# Reading a minibinder's interface with HU, side chain by side chain

HU from *Thermus thermophilus* is a small DNA-binding protein that helps compact the bacterial chromosome. The site of interest spans a helical surface, where hydrophobic and charged side chains mix, and a neighbouring strand.

The target sequence: AAKKTVTKADLVDQVAQATGLKKKDVKAMVDALLAKVEEALANGSKVQLTGFGTFEVRKRKARTGVKPGTKEKIKIPATQYPAFKPGKALKDKVKK

The starting 72-residue minibinder: MSEAERIRAELKDILQRILALDRALDRSKNDPERRKMIVGAIQTLMNQFLAKLRRLAELTGDEEALEFFENQ

Structure prediction before any mutation:
């Protein structure tokens, strides 16, 4: 079957082809970017990529939920999670 | 030298500067102020890289790869 997931390696190849840069250098740059995004989010900072979107940490308030497979209510604690806020251009490209 | 050739050279330079700063970050573990400056410089250079990549695609007709950049 045709590949349906674009991997990091695929992206590196595509950027290298478009720019003429060596694949190993592009991979090193992509790896560094991803590591800096991870570090920034771990420190509570956002990463804004102009024209694409913003990586950020979001918070979900504590709430009451339903225990799976029952009608019993349970307390679900507050959580934090990483998220991506797409910019307008990206959202426009995927909506109909 | 064409504009596309100039932009490719600039992309190479920006990429090399980002990689050098990443290495410098590894050497700055005990200096939080210097680390903050280095991370900021990397982010600035990455945004410049993306802008020039978009321009290169416009010049070479590879616009499908860059449509998500067109609103900036």
């Amino acid at each position: 079957a045709a590949k349906k997931t674009v991997t990091k390696a695929d992206l590196v190849d595509q950027v290298a082809q478009a720019t003429g840069l060596k694949k190993k250098d592009v991979k090193a740059m992509v790896d560094a970017l991803l590591a800096k995004v991870e570090e920034a989010l771990a420190n509570g900072s956002k990463v804004q990529l102009t024209g694409f979107g913003t990586f950020e940490v979001r918070k979900r308030k504590a709430r009451t939920g339903v225990k799976p497979g029952t009608k019993e209510k349970i307390k679900i604690p507050a959580t934090q999670y990483p998220a991506f806020k797409p910019g307008k251009a990206l959202k426009d490209k995927v909506k109909k | 030298m064409s504009e596309a050739e100039r932009i490719r050279a600039e992309l190479k330079d920006i990429l090399q500067r980002i990689l050098a700063l990443d290495r410098a970050l590894d050497r700055s573990k005990n200096d939080p102020e210097r680390r903050k400056m280095i991370v900021g410089a990397i982010q600035t250079l990455m945004n410049q890289f993306l802008a020039k990549l978009r321009r290169l695609a416009e010049l070479t007709g590879d616009e499908e790869a860059l449509e998500f950049f067109e609103n900036q």

The binder's first two helices meet around target Met29, and binder Asp22 forms a salt bridge with target Lys36. Every structure and binding effect described here is computed rather than measured. Each mutant is compared with its parent, the best design up to that point.

## 1. A65L+F68A

Binder Ala65 and Phe68, in helix 3, have no steady target contact. How does A65L+F68A stack up against the parent? Its predicted binding falls behind.

The mutant cannot be placed reliably on HU, and the parent's contacts don't explain why.

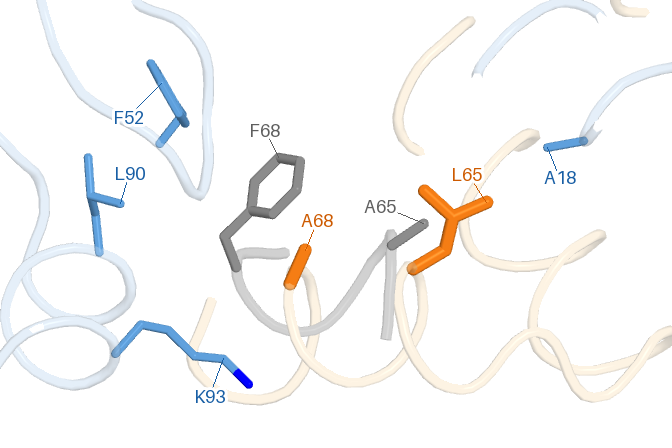
A65L+F68A with target Ala18, Phe52, Leu90 and Lys93, showing old side chains in gray, new ones in orange and target residues in blue. In every panel, a dashed line is a polar contact in that particular model; the discussion ignores those that don't recur across predictions.

## 2. L19Y+Q72A

Binder Leu19, in helix 1, rests on target Ala28 and Met29, while the terminal Gln72 makes no lasting contact. Is L19Y+Q72A likely to reinforce the interaction? No, it is predicted to undermine it.

No dependable binding arrangement emerges. Tyrosine may be too bulky for leucine's place, though the two substitutions cannot be separated.

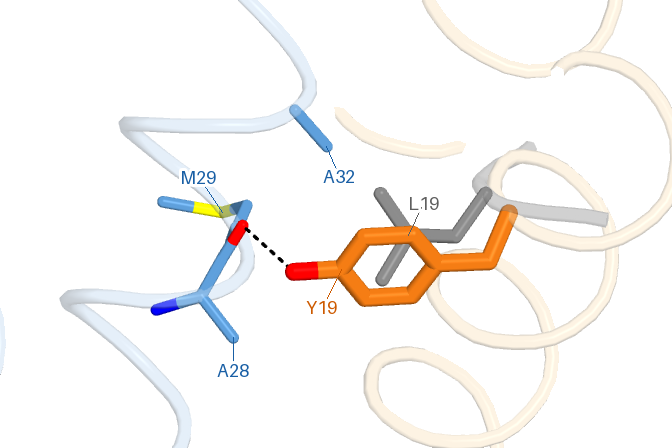
L19Y with target Ala28, Met29 and Ala32, the parent overlaid on the mutant's pose.

## 3. K36M+M46F

In helix 2, the binder's own Lys36 has no steady partner, and Met46 lies against target Met29 and Leu33. Should you prioritize K36M+M46F? Yes, predicted binding rises, and this mutant becomes the parent.

Phe46 keeps both contacts and reaches target Leu49, while binder Leu19 picks up target Asp25. Met36 finds no regular partner. The aromatic ring plausibly fills the hydrophobic patch better, but neither substitution is tested alone.

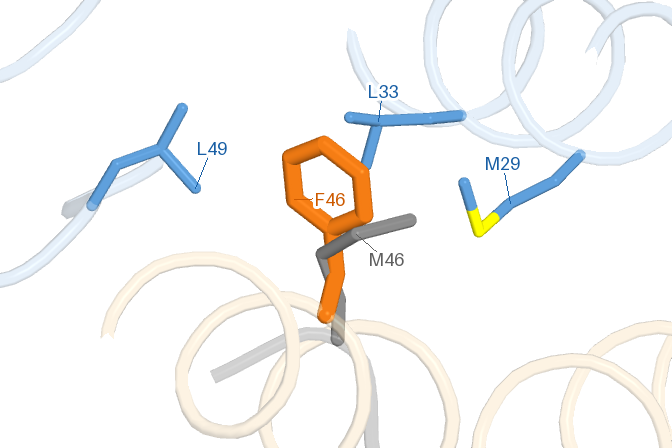
M46F with target Met29, Leu33 and Leu49.

## 4. L50M

Binder Leu50, in helix 2, touches target Leu49. How does L50M alter recognition of the target? Predicted recognition worsens slightly, so the parent stays.

Methionine loses that contact, and others shift: binder Arg8, for example, moves its hydrogen bond from the backbone of target Ala18 to that of Thr19. Branched leucine may sit more snugly against the strand than flexible methionine.

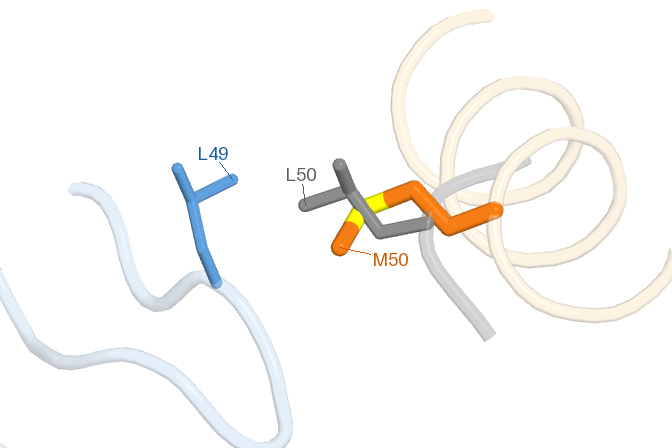
L50M with target Leu49.

## 5. R54A

Binder Arg54, in helix 2, hydrogen-bonds to the backbone of target Thr50. Would R54A hurt how the binder sticks? Yes, it's predicted to hurt.

Alanine's side chain cannot make that bond. The binder also loses Asp22's salt bridge and the hydrogen bonds from Gln16 to target Asp25 and from Asn47 to target Thr50. Arginine may therefore help set this parent's orientation.

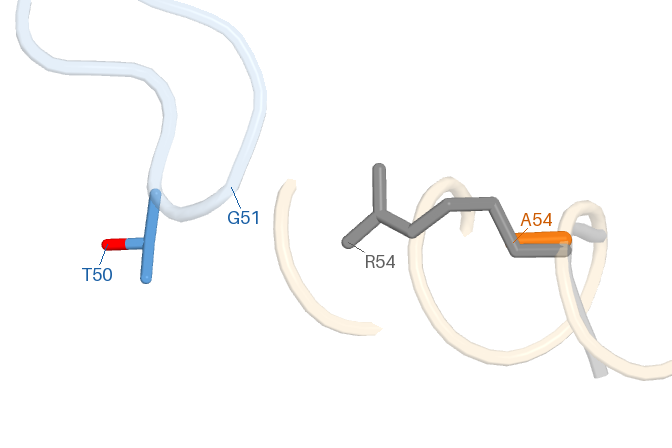
R54A with target Thr50 and Gly51.

## 6. I18W+R54L

Binder Ile18, in helix 1, presses on target Met29, and Arg54 bonds to the target backbone. Does I18W+R54L weaken or strengthen binding? It weakens predicted binding sharply.

The modelled complex is uncertain. Tryptophan could crowd Met29, and leucine cannot replace arginine's hydrogen bond; either or both may matter.

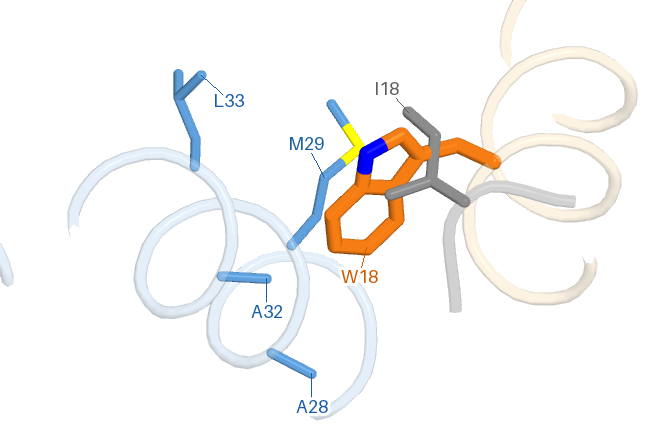
I18W with target Ala28, Met29, Ala32 and Leu33.

## 7. V39W+F49Y

In helix 2, binder Val39 contacts target Lys36, and Phe49 nestles among target Val15, Leu21 and Met29. How does V39W+F49Y compare with the parent? It is predicted to land far behind.

There is no trustworthy pose to inspect. Possible causes are tryptophan's bulk and the cost of burying tyrosine's hydroxyl among hydrophobic groups.

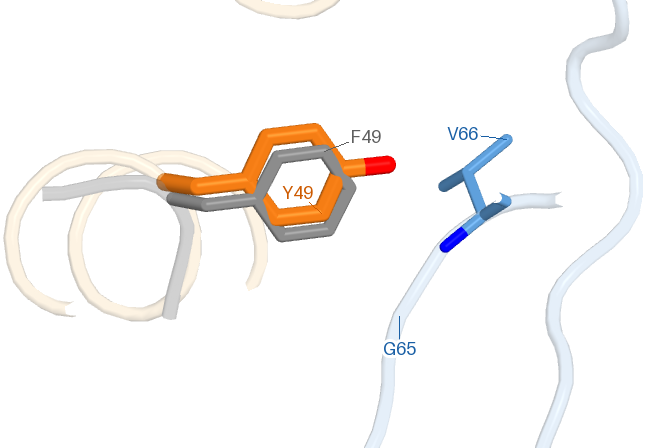
F49Y with target Gly65 and Val66, the parent overlaid on the mutant's pose.

## 8. A9E+L15H

In helix 1, binder Ala9 has no regular contact, whereas Leu15 touches target Leu21, Asp25, Val26 and Met29. Is A9E+L15H likely to reinforce the interaction? No, the prediction is that it badly undermines it.

The binder's placement becomes unclear. Polar histidine probably suits this largely greasy spot poorly, although Glu9 could contribute.

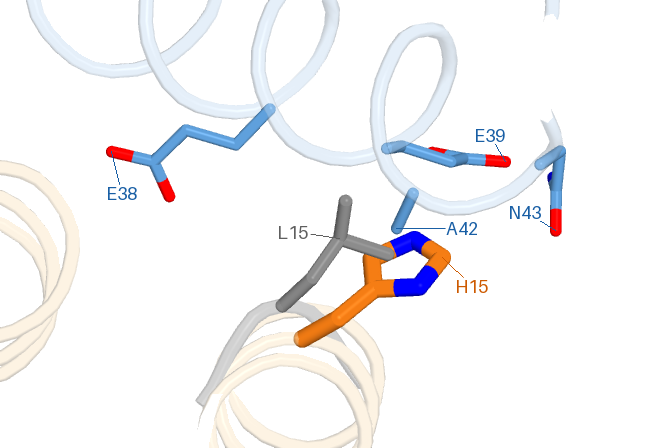
L15H with target Glu38, Glu39, Ala42 and Asn43, the parent overlaid on the mutant's pose.

## 9. L11Q+F46S

Binder Leu11, in helix 1, leans on target Thr19, and Phe46 covers target Met29, Leu33 and Leu49. Does L11Q+F46S deserve priority? No, expected binding falls steeply.

No convincing complex emerges. Both substitutions trade hydrophobic packing for polar groups, a likely cost that cannot be pinned on either one.

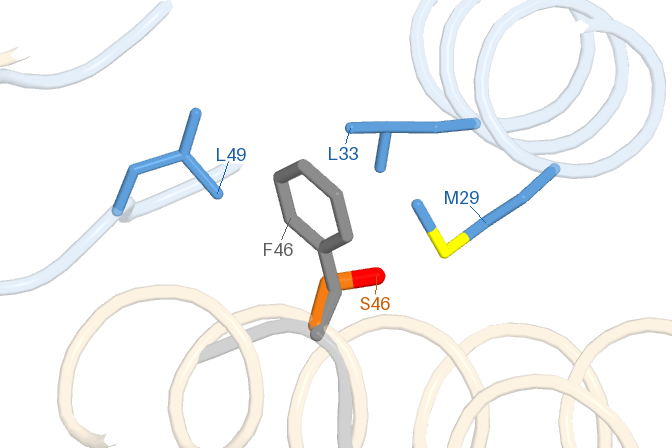
F46S with target Met29, Leu33 and Leu49.

## 10. F49M

Binder Phe49 holds its ring against target Val15, Leu21 and Met29. What does F49M do to recognition? Computed recognition becomes far worse.

The pose is unreliable, but this time a single substitution is responsible. Since methionine is also hydrophobic, the ring's size and rigid shape probably matter.

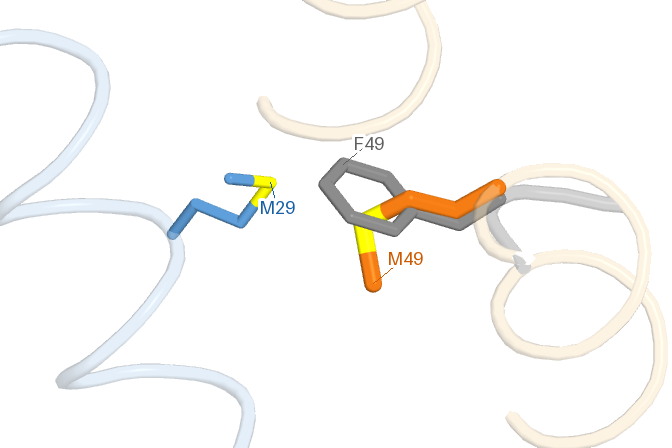
F49M with target Met29, the parent overlaid on the mutant's pose.

## 11. N47V

Binder Asn47, in helix 2, hydrogen-bonds to the backbone of target Gln48 and Thr50 and touches Leu49 between them. Would N47V hurt the binder's grip? No, it is predicted to help slightly, making this the new parent.

Valine lies against target Leu49 and Thr50, and binder Gln43 gains contact with target Val47. The added packing seems to offset the lost hydrogen bonds.

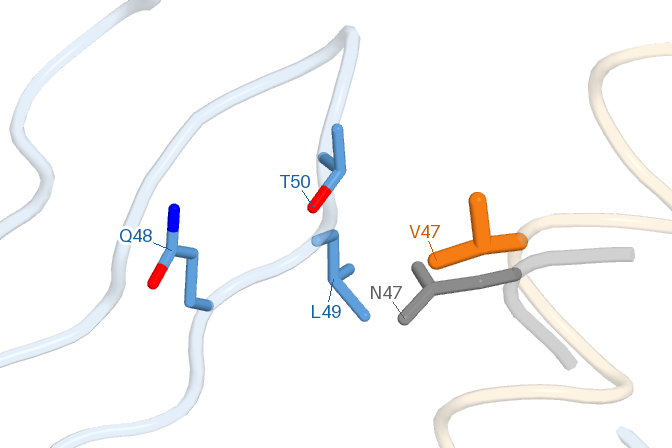
N47V with target Gln48, Leu49 and Thr50.

## 12. E5D+R54K+A65I

Binder Arg54 now only grazes target Gly51, while Glu5 in helix 1 and Ala65 in helix 3 lack steady contacts. Does E5D+R54K+A65I weaken or strengthen binding? It is predicted to weaken it greatly.

The mutant has no well-defined position on HU. Such sparse contacts don't explain so large a loss.

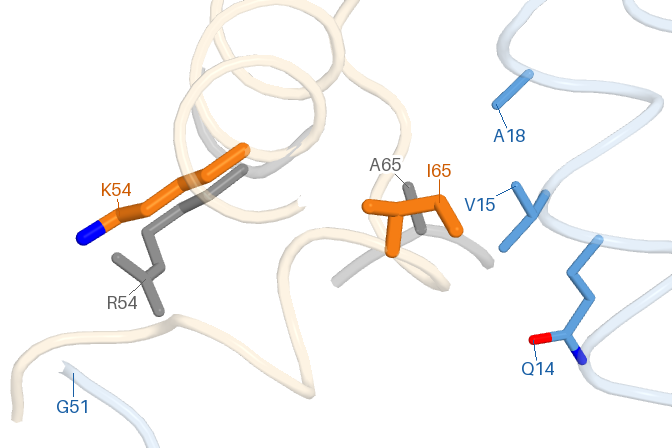
R54K+A65I with target Gln14, Val15, Ala18 and Gly51.

## 13. L25F+V47N

Binder Leu25, in helix 1, touches target Lys36, and binder Val47 meets target Leu49 and Thr50. Where does L25F+V47N stand against the parent? Far ahead in predicted binding, so it is carried forward.

Phe25 spans target Lys36 and Glu39, binder Ile42 also reaches that lysine, and Asn47 regains its backbone bonds. Because V47N restores the earlier residue, this design differs from mutant 3 only by L25F, which earns the credit for the gain over that design. Its ring probably covers the nonpolar stems of the two charged side chains.

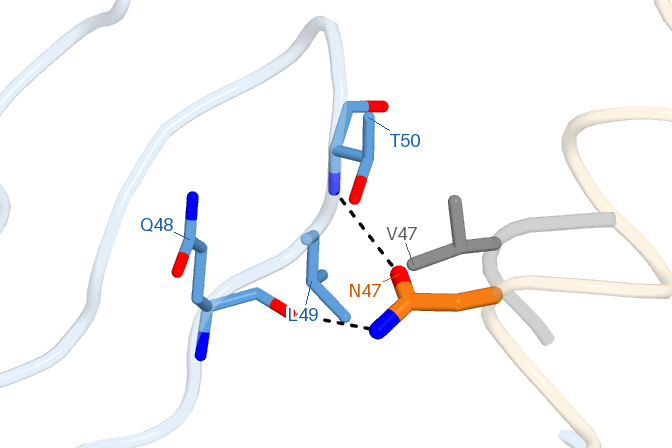
V47N with target Gln48, Leu49 and Thr50.

## 14. Q43I+A65V+E70P

Binder Gln43, in helix 2, contacts target Val47; Ala65 in helix 3 and Glu70 in the tail have no steady partners. Is Q43I+A65V+E70P likely to reinforce the interaction? Yes, predicted binding improves, and all three substitutions are kept.

Ile43 retains the contact, Val65 just brushes target Ala18, and Pro70 makes no lasting contact. Isoleucine may be a better hydrophobic match for target Val47, but its share of the gain is unknown.

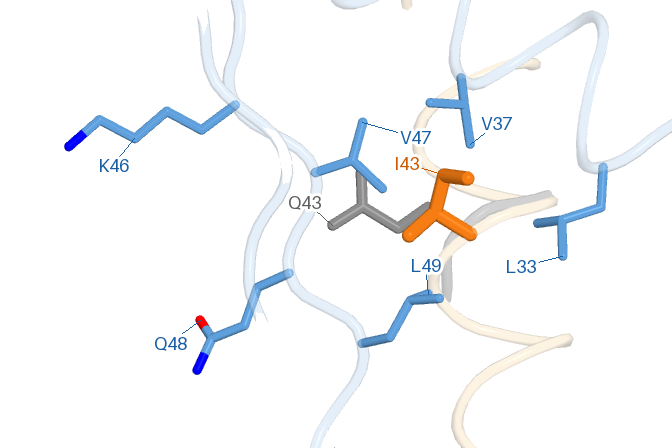
Q43I with target Leu33, Val37, Lys46, Val47, Gln48 and Leu49.

## What HU wants from a binder

Mutant 14 is the best design overall, with a confidently modelled interface and far better predicted binding than the start. It carries L25F+K36M+Q43I+M46F+A65V+E70P.

Its sequence: MSEAERIRAELKDILQRILALDRAFDRSKNDPERRMMIVGAIITLFNQFLAKLRRLAELTGDEEVLEFFPNQ

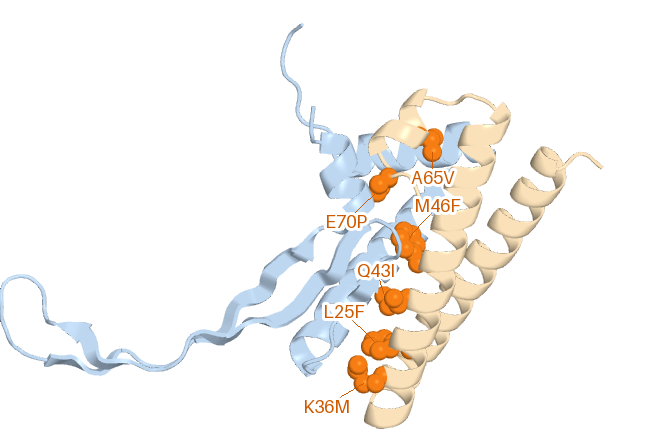
The final complex, with the target in pale blue, the binder in pale orange and side chains that differ from the start as orange spheres.

The predictions favor a hydrophobic core around target Met29, supplied by binder Leu15, Ile18, Leu19, Phe46 and Phe49. The clearest cases for phenylalanine are binder position 49, against target Val15, Leu21 and Met29, and position 25, across target Lys36 and Glu39, beside the salt bridge from binder Asp22.

Along the target's strand, the favored binder has Ile43 and Leu50, while position 47 accepts either hydrogen-bonding asparagine or hydrophobic valine. Binder Arg54 is worth keeping: it is not among the final design's steady contacts, yet every mutant replacing it fares worse.

The predictions argue against methionine at binder position 49. Less conclusively, since these substitutions come in pairs, they also disfavor polar side chains on the hydrophobic face and oversized rings at binder positions 18, 19 and 39.